# Side-chain replacements in a minibinder against a PadR regulator

A surface rich in proline and glycine offers few side chains for hydrogen bonding, so a binder has to fit against rings and exposed backbone while accommodating the charges around them. This was the problem posed to a 66-residue minibinder by a site on a PadR family transcriptional regulator from Actinomycetota. All structures and binding outcomes here were computed, and none came from an assay.

Target sequence: MPTSDRTAQLRKGVLELAILAVLDRDECYSIEIIDRLGEHPALTATPGTVYPLLARLDKAEKVATRWAEAPGGPPRKYYRLTDEGRAALAEGSTAWTALSGAMHHILHLEGTE

Starting binder: MSELVRIALKAIKKLTLERAREWVDFHKRLLGDLDPEDAEENKETREEFEMMLAIGEARVEEKEAQ

Predicted structure:
Amino acid sequence: MPTSDRTAQLRKGVLELAILAVLDRDECYSIEIIDRLGEHPALTATPGTVYPLLARLDKAEKVATRWAEAPGGPPRKYYRLTDEGRAALAEGSTAWTALSGAMHHILHLEGTE
Amino acid sequence: MSELVRIALKAIKKLTLERAREWVDFHKRLLGDLDPEDAEENKETREEFEMMLAIGEARVEEKEAQ
């Protein structure tokens, strides 16, 4: 079955980039980010995985946060990309395209999805 | 008082007992999901969730005493 230390490391780097991409579309609070990632089974993540990545992005000033009231529940912490976050997304997207293309070739995956 | 505490206290007083219990459960789950090996990275987040949990627990206790 899946999941090893190596797989977890690869996913963490990919998930961070995916979070930036989600936020490039819209400002989101944590549960919305998790839901958006879950639309792609390979990117499904738990709060325990997503919150540390968001904290890292916040500390690196790649996202900005705000609190908003929510109907019938706790306040929500919303995340949006900063200019630094958009730059990181652009750089990460370029790097991912190059890396994934190379890996696809090396692993002999051409002609498959 | 921090902005988070002010907003949270305003929100919690509008909640029924059932909603306050959901608030408590929600924050317990969030705290349980945080990896203890990431403690330094998660310090601020943990403190926020702990504060929110305490607010919810106080509200539940208040409503249950009625």

The site comprised a strand bearing Trp67 and Ala68, a loop including Glu69 and Gly72 to Pro75, and a helical face presenting Pro47, Gly48, Tyr51 and Pro52. Each candidate carried one replacement and was compared with the parent sequence, meaning the best design at that point.

## 1. K10R

Lys10, in the binder's first helix, formed a salt bridge with target Glu69. In silico, the K10R candidate's affinity was on par with that of the parent sequence, which was retained. Arginine kept the bridge, suggesting that either cation suited the position, although binder Leu30 lost contact with target Tyr51.

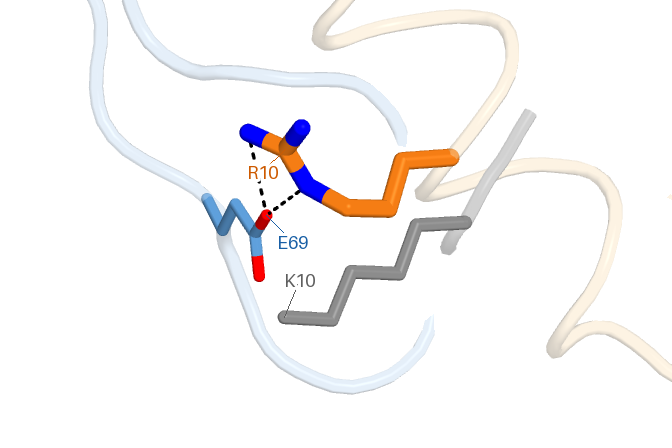
K10R beside target Glu69, with the old side chain in gray, the new one in orange and the target in blue. Each close-up shows one of several predicted models, with close polar atoms joined by dashes; the description keeps to bonds found in a majority of the models.

## 2. E48R

Glu48, in the binder's third helix, lay against target Trp67 and paired with Lys77. The predicted affinity of E48R was seemingly unchanged, and it was set aside. Arginine still touched Trp67 but put a positive charge near Lys77. New contacts elsewhere, including binder Thr45 with target Tyr51, may have offset that repulsion and the separation of binder Met52 from target Pro75.

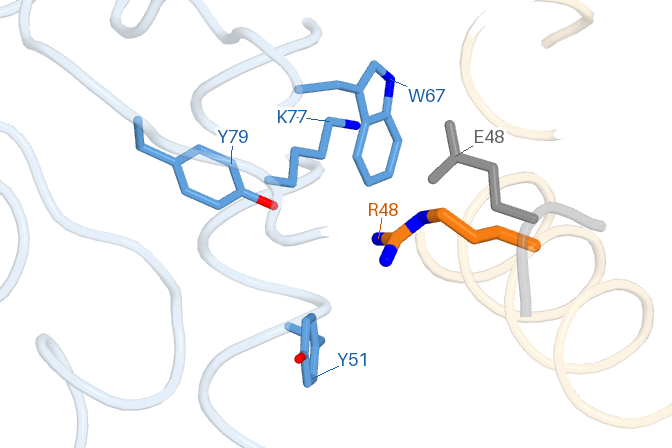
E48R with target Tyr51, Trp67, Lys77 and Tyr79.

## 3. H27Y

His27, in the binder's second helix, rested on target Pro74. With H27Y, the modelled binder appeared to bind about as tightly, so histidine stayed. Tyrosine met the same proline, and either ring apparently served. Polar contacts gained by binder Asp33 and Glu44 brought no evident advantage.

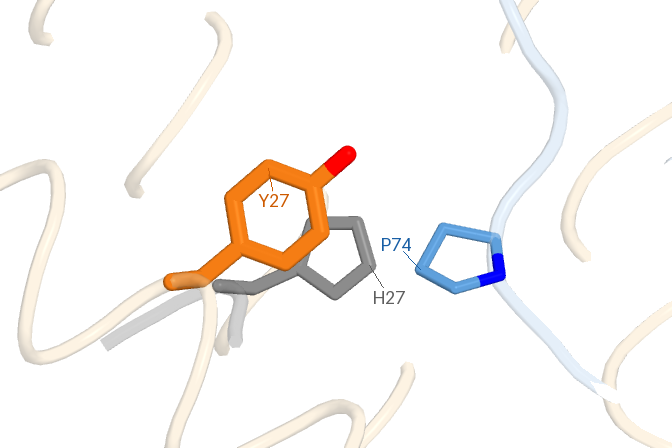
H27Y beside target Pro74.

## 4. L15G

Leu15, in the loop after the binder's first helix, touched target Gly72. When L15G was introduced, binding was predicted to weaken, and the candidate was dropped. It could not be placed reliably on the target, so its contacts were unknown. Glycine may have removed useful packing or made the loop too flexible.

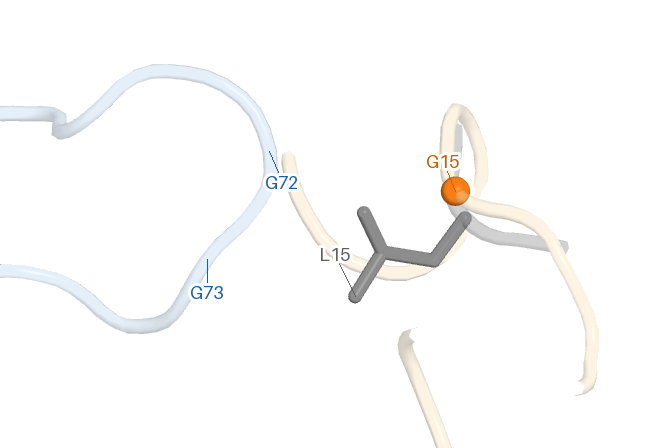
L15G laid onto the parent sequence's pose, with target Gly72 and Gly73.

## 5. K10I

K10I put a branched hydrocarbon in place of the binder lysine that paired with target Glu69. Judged against the parent sequence, it conferred essentially no change in predicted binding and was not kept. Isoleucine made no persistent target contact, which suggested that the salt bridge contributed little, as is common for ion pairs exposed to water.

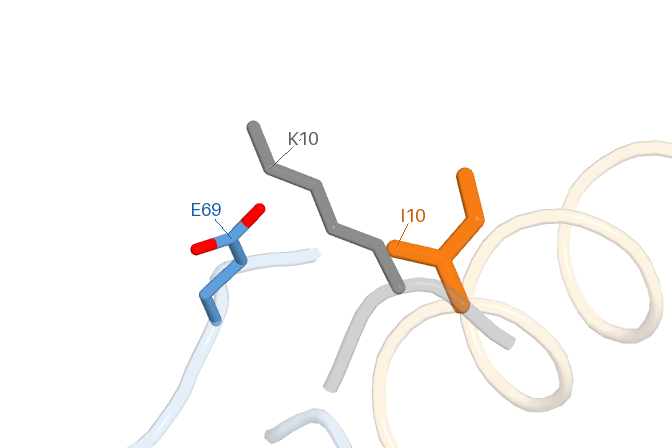
K10I beside target Glu69.

## 6. N42D

Asn42, in the binder's third helix, sat against target Pro52. The computed verdict on N42D was that it was inconsequential, and asparagine remained. Aspartate, similar in size and shape, preserved the contact, and its added charge seemed to be tolerated.

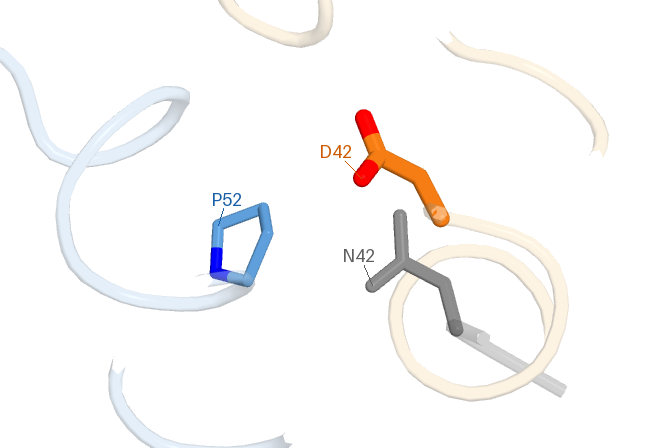
N42D beside target Pro52.

## 7. L4I

Leu4, in the binder's first helix, leaned on target Trp67. In silico, the affinity of L4I roughly matched that of the parent sequence, which stood. Isoleucine reached target Pro75 as well as Trp67, and binder Asp33 gained a hydrogen bond to the backbone of target Gly48. These additions did not translate into a predicted benefit.

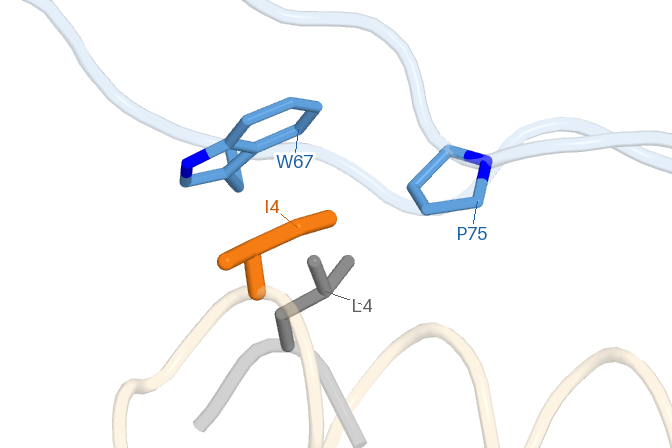
L4I with target Trp67 and Pro75.

## 8. I7L

Ile7, in the binder's first helix, contacted target Trp67 and Pro75. The predicted affinity of I7L was far higher, and this candidate became the parent sequence. Leucine kept both contacts and added target Ala68 and Glu69, while binder Lys10 also settled against Glu69. Moving the branch one carbon outward probably fitted the same nonpolar volume more closely to the strand, and leucine's greater preference for helices may have helped.

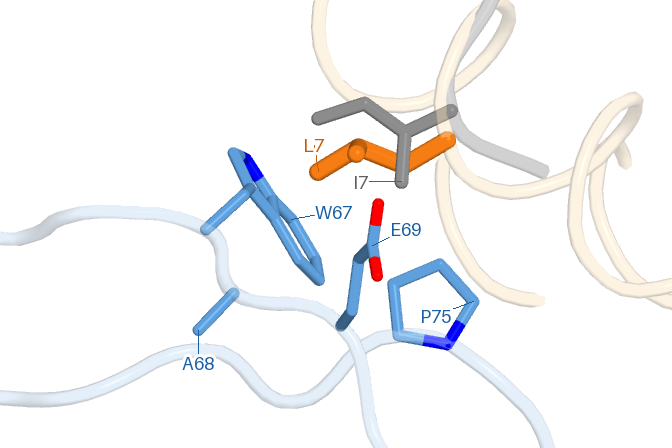
I7L with target Trp67, Ala68, Glu69 and Pro75.

## 9. E41Q

Glu41, in the binder's third helix, formed a salt bridge with target Arg56. With E41Q, the modelled binder appeared to bind less tightly, so glutamate was retained. Glutamine found no lasting partner, and binder Leu7 lost target Ala68. Because the shape barely changed, loss of the charge was the likely cause, which a new bridge from binder Glu44 to target Lys59 did not make up for.

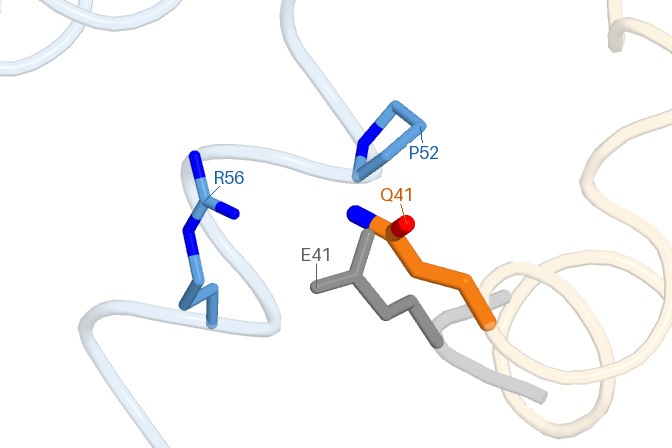
E41Q with target Pro52 and Arg56.

## 10. E41P

E41P exchanged the same binder glutamate, the partner of target Arg56, for proline. With this replacement introduced, binding was expected to weaken, and it was discarded. Proline only grazed target Pro52 and Ala55. Like glutamine, it could not form the salt bridge, a plausible shared cause, and it may also have strained the helix.

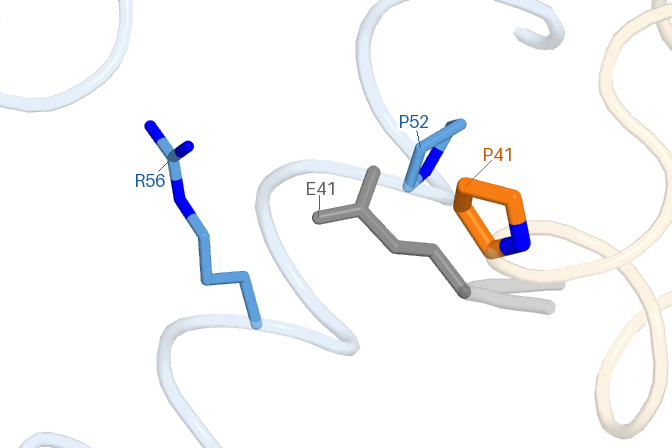
E41P with target Pro52 and Arg56.

## 11. K10R

K10R recurred in the parent sequence carrying Leu7, where binder Lys10 both lay against target Glu69 and paired with its charge. Judged against that sequence, it conferred no appreciable change in computed binding and was not adopted. Arginine kept the bridge without the packing, again suggesting a permissive position.

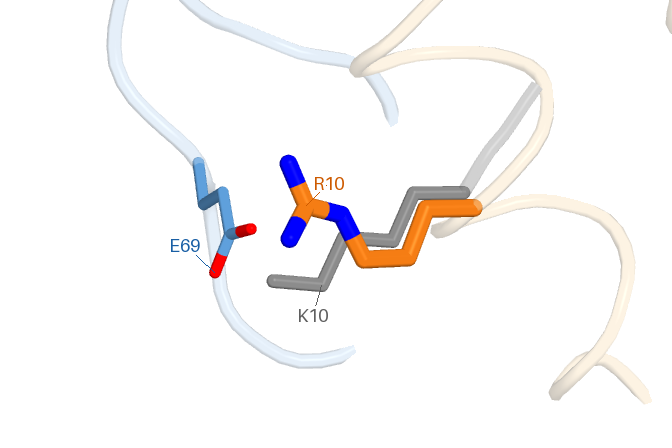
K10R beside target Glu69.

## 12. D38Y

Asp38, in the loop before the binder's third helix, touched target Pro52. The computed verdict on D38Y was strongly beneficial, and it joined I7L in the parent sequence. Tyrosine also lay on Pro52, where an aromatic face probably suited the proline ring better than a carboxylate had. Binder Phe26 gained contacts with target Ile31 and Pro74, as did binder Asp33 with target Pro47, although binder Leu7 lost target Ala68. Part of the benefit may therefore have come from a wider resettling.

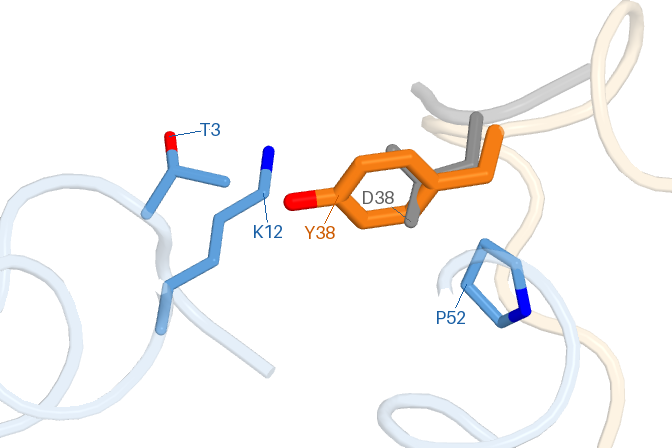
D38Y with target Thr3, Lys12 and Pro52.

## 13. L30Y

Leu30, in the binder's second helix, only brushed target Tyr51. In silico, the affinity of L30Y declined sharply relative to the parent sequence, and it was rejected. Tyrosine packed against target Pro47 and Tyr51, but binder Phe26 lost target Pro74 and binder Asp35 lost target Gly48. The larger ring may have won its own contacts by displacing its neighbours.

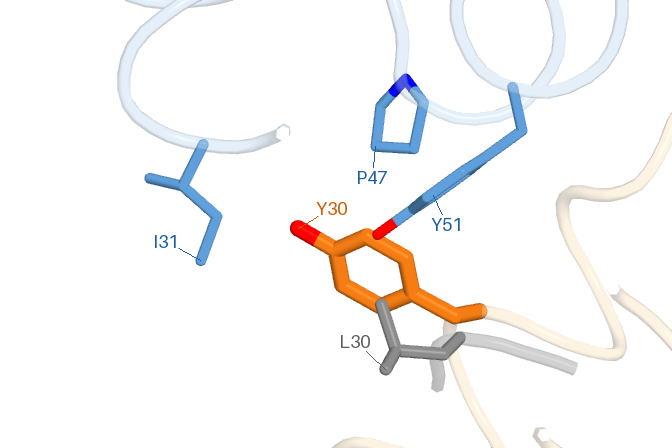
L30Y with target Ile31, Pro47 and Tyr51.

## 14. L34V

Leu34, in the loop after the binder's second helix, rested against target Tyr51. The predicted affinity of L34V was far lower than that of the parent sequence, so leucine stayed. Valine held no consistent target contact, and binder Asp35 came away from target Gly48. The shorter side chain apparently could not reach the aromatic ring to anchor this loop.

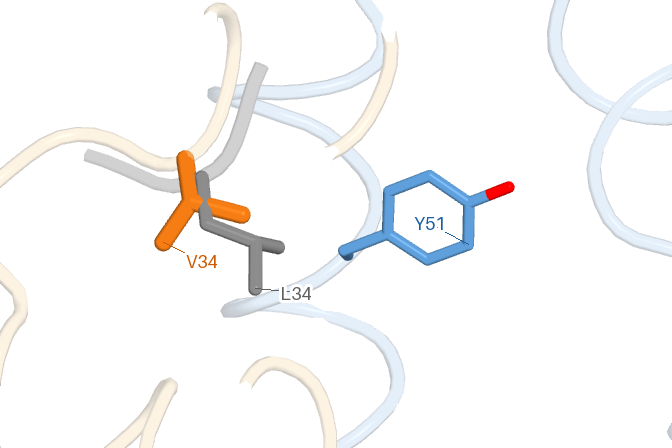
L34V beside target Tyr51.

## 15. D33N

Asp33, at the end of the binder's second helix, touched target Pro47 and shared a backbone-to-backbone hydrogen bond with Gly48. With D33N, the modelled binder appeared to bind just as tightly, and the parent sequence was unchanged. Asparagine kept the proline contact without the hydrogen bond, implying that neither that bond nor the charge was decisive.

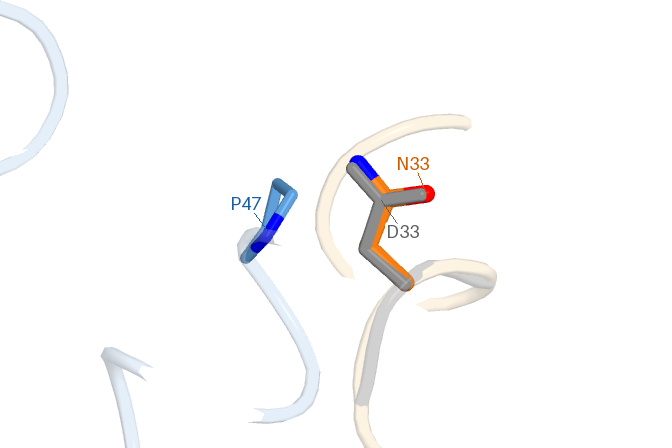
D33N beside target Pro47.

## 16. R19E

Arg19, in the binder's second helix, donated a hydrogen bond to the backbone of target Gly72. On introduction of R19E, predicted binding weakened, and the candidate went no further. Glutamate made no stable target contact, and binder Asp33 lost target Pro47. A shorter, acidic side chain cannot donate to a backbone carbonyl, which probably accounted for the decline.

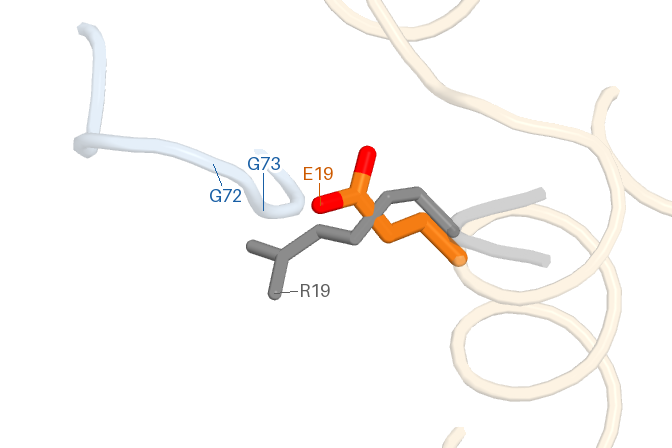
R19E with target Gly72 and Gly73.

## 17. L4M

Binder Leu4 by now contacted both target Trp67 and Pro75. Judged against the parent sequence, L4M conferred improved predicted binding and was carried forward. Methionine itself touched only Trp67, but binder Leu7 regained target Ala68, binder Glu48 packed against target Lys77, and binder Met52 gained target Trp67 while losing Pro74. Since isoleucine had made no difference in an earlier background, the flexible, unbranched chain may have been what let these neighbours fit around the tryptophan.

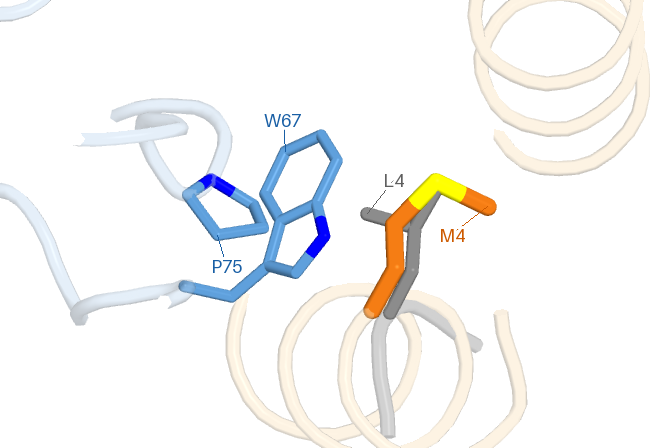
L4M with target Trp67 and Pro75.

## 18. L15Q

In this parent sequence, binder Leu15 made only glancing contact with target Gly72. The computed verdict on L15Q was neutral, and leucine was kept. Glutamine skimmed target Gly72 and Gly73. Taken with the glycine result, this suggested that the loop benefited from having a side chain here, though not necessarily a hydrophobic one.

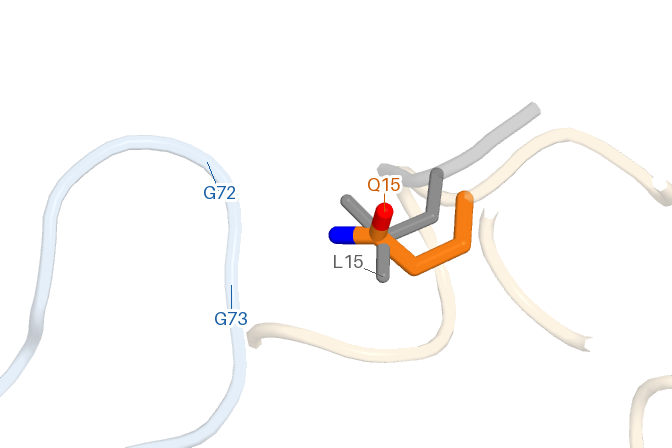
L15Q with target Gly72 and Gly73.

## 19. L7R

Binder Leu7 lay against target Trp67, Ala68, Glu69 and Pro75. In silico, the affinity of L7R fell far below that of the parent sequence, and it was rejected. No dependable bound arrangement emerged, so contacts could not explain the loss. A long, charged side chain was probably ill suited to this largely nonpolar patch, even with Glu69 nearby.

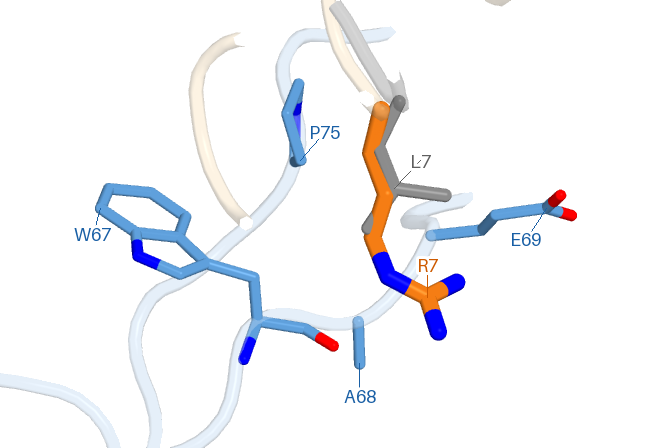
L7R laid onto the parent sequence's pose, with target Trp67, Ala68, Glu69 and Pro75.

## The resulting design and the target's preferences

The best design carried L4M, I7L and D38Y. It was predicted to bind far better than the start, and its interface was modelled with confidence.

Final binder: MSEMVRLALKAIKKLTLERAREWVDFHKRLLGDLDPEYAEENKETREEFEMMLAIGEARVEEKEAQ

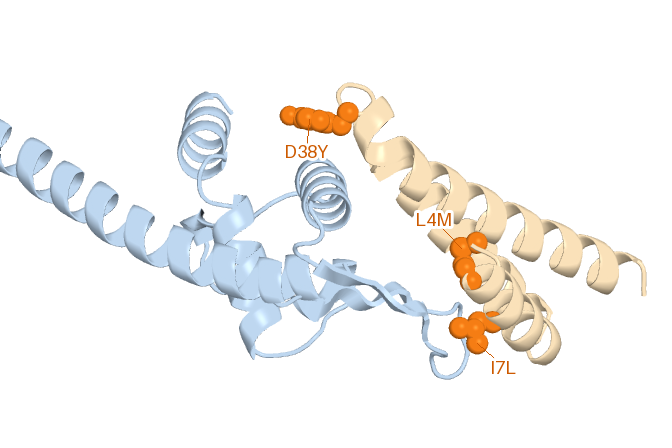
The whole final complex, with the target in pale blue, the binder in pale orange and the side chains that differ from the start as orange spheres.

Around target Trp67 and Pro75, the predictions favored nonpolar side chains of a particular shape: leucine at binder position 7 and methionine at position 4, with binder Ala8 and Met52 alongside. On the target's helical face, they favored the reach of binder Leu34 toward Tyr51 and the ring of binder Tyr38 against Pro52. In the final model, that tyrosine also formed a hydrogen bond with target Lys12. Binder Trp23, Phe26 and Phe49 supplied further aromatic contacts, but were never varied.

Among polar residues, the predictions favored arginine at binder position 19, facing the backbone of target Gly72, and glutamate at position 41. The role of that glutamate was less certain, since the final model placed it against target Pro52 without the earlier bridge to Arg56. Binder positions 10, 27, 33, 42 and 48 tolerated the replacements tried.

The binder changes to avoid, by these predictions, were arginine at position 7, glycine at 15, charge reversal at 19, a bulky tyrosine at 30, a shorter valine at 34 and loss of the acid at 41. Overall, the predictions favored side chains that fitted the target's tryptophan, tyrosine and proline rings closely without crowding their neighbours.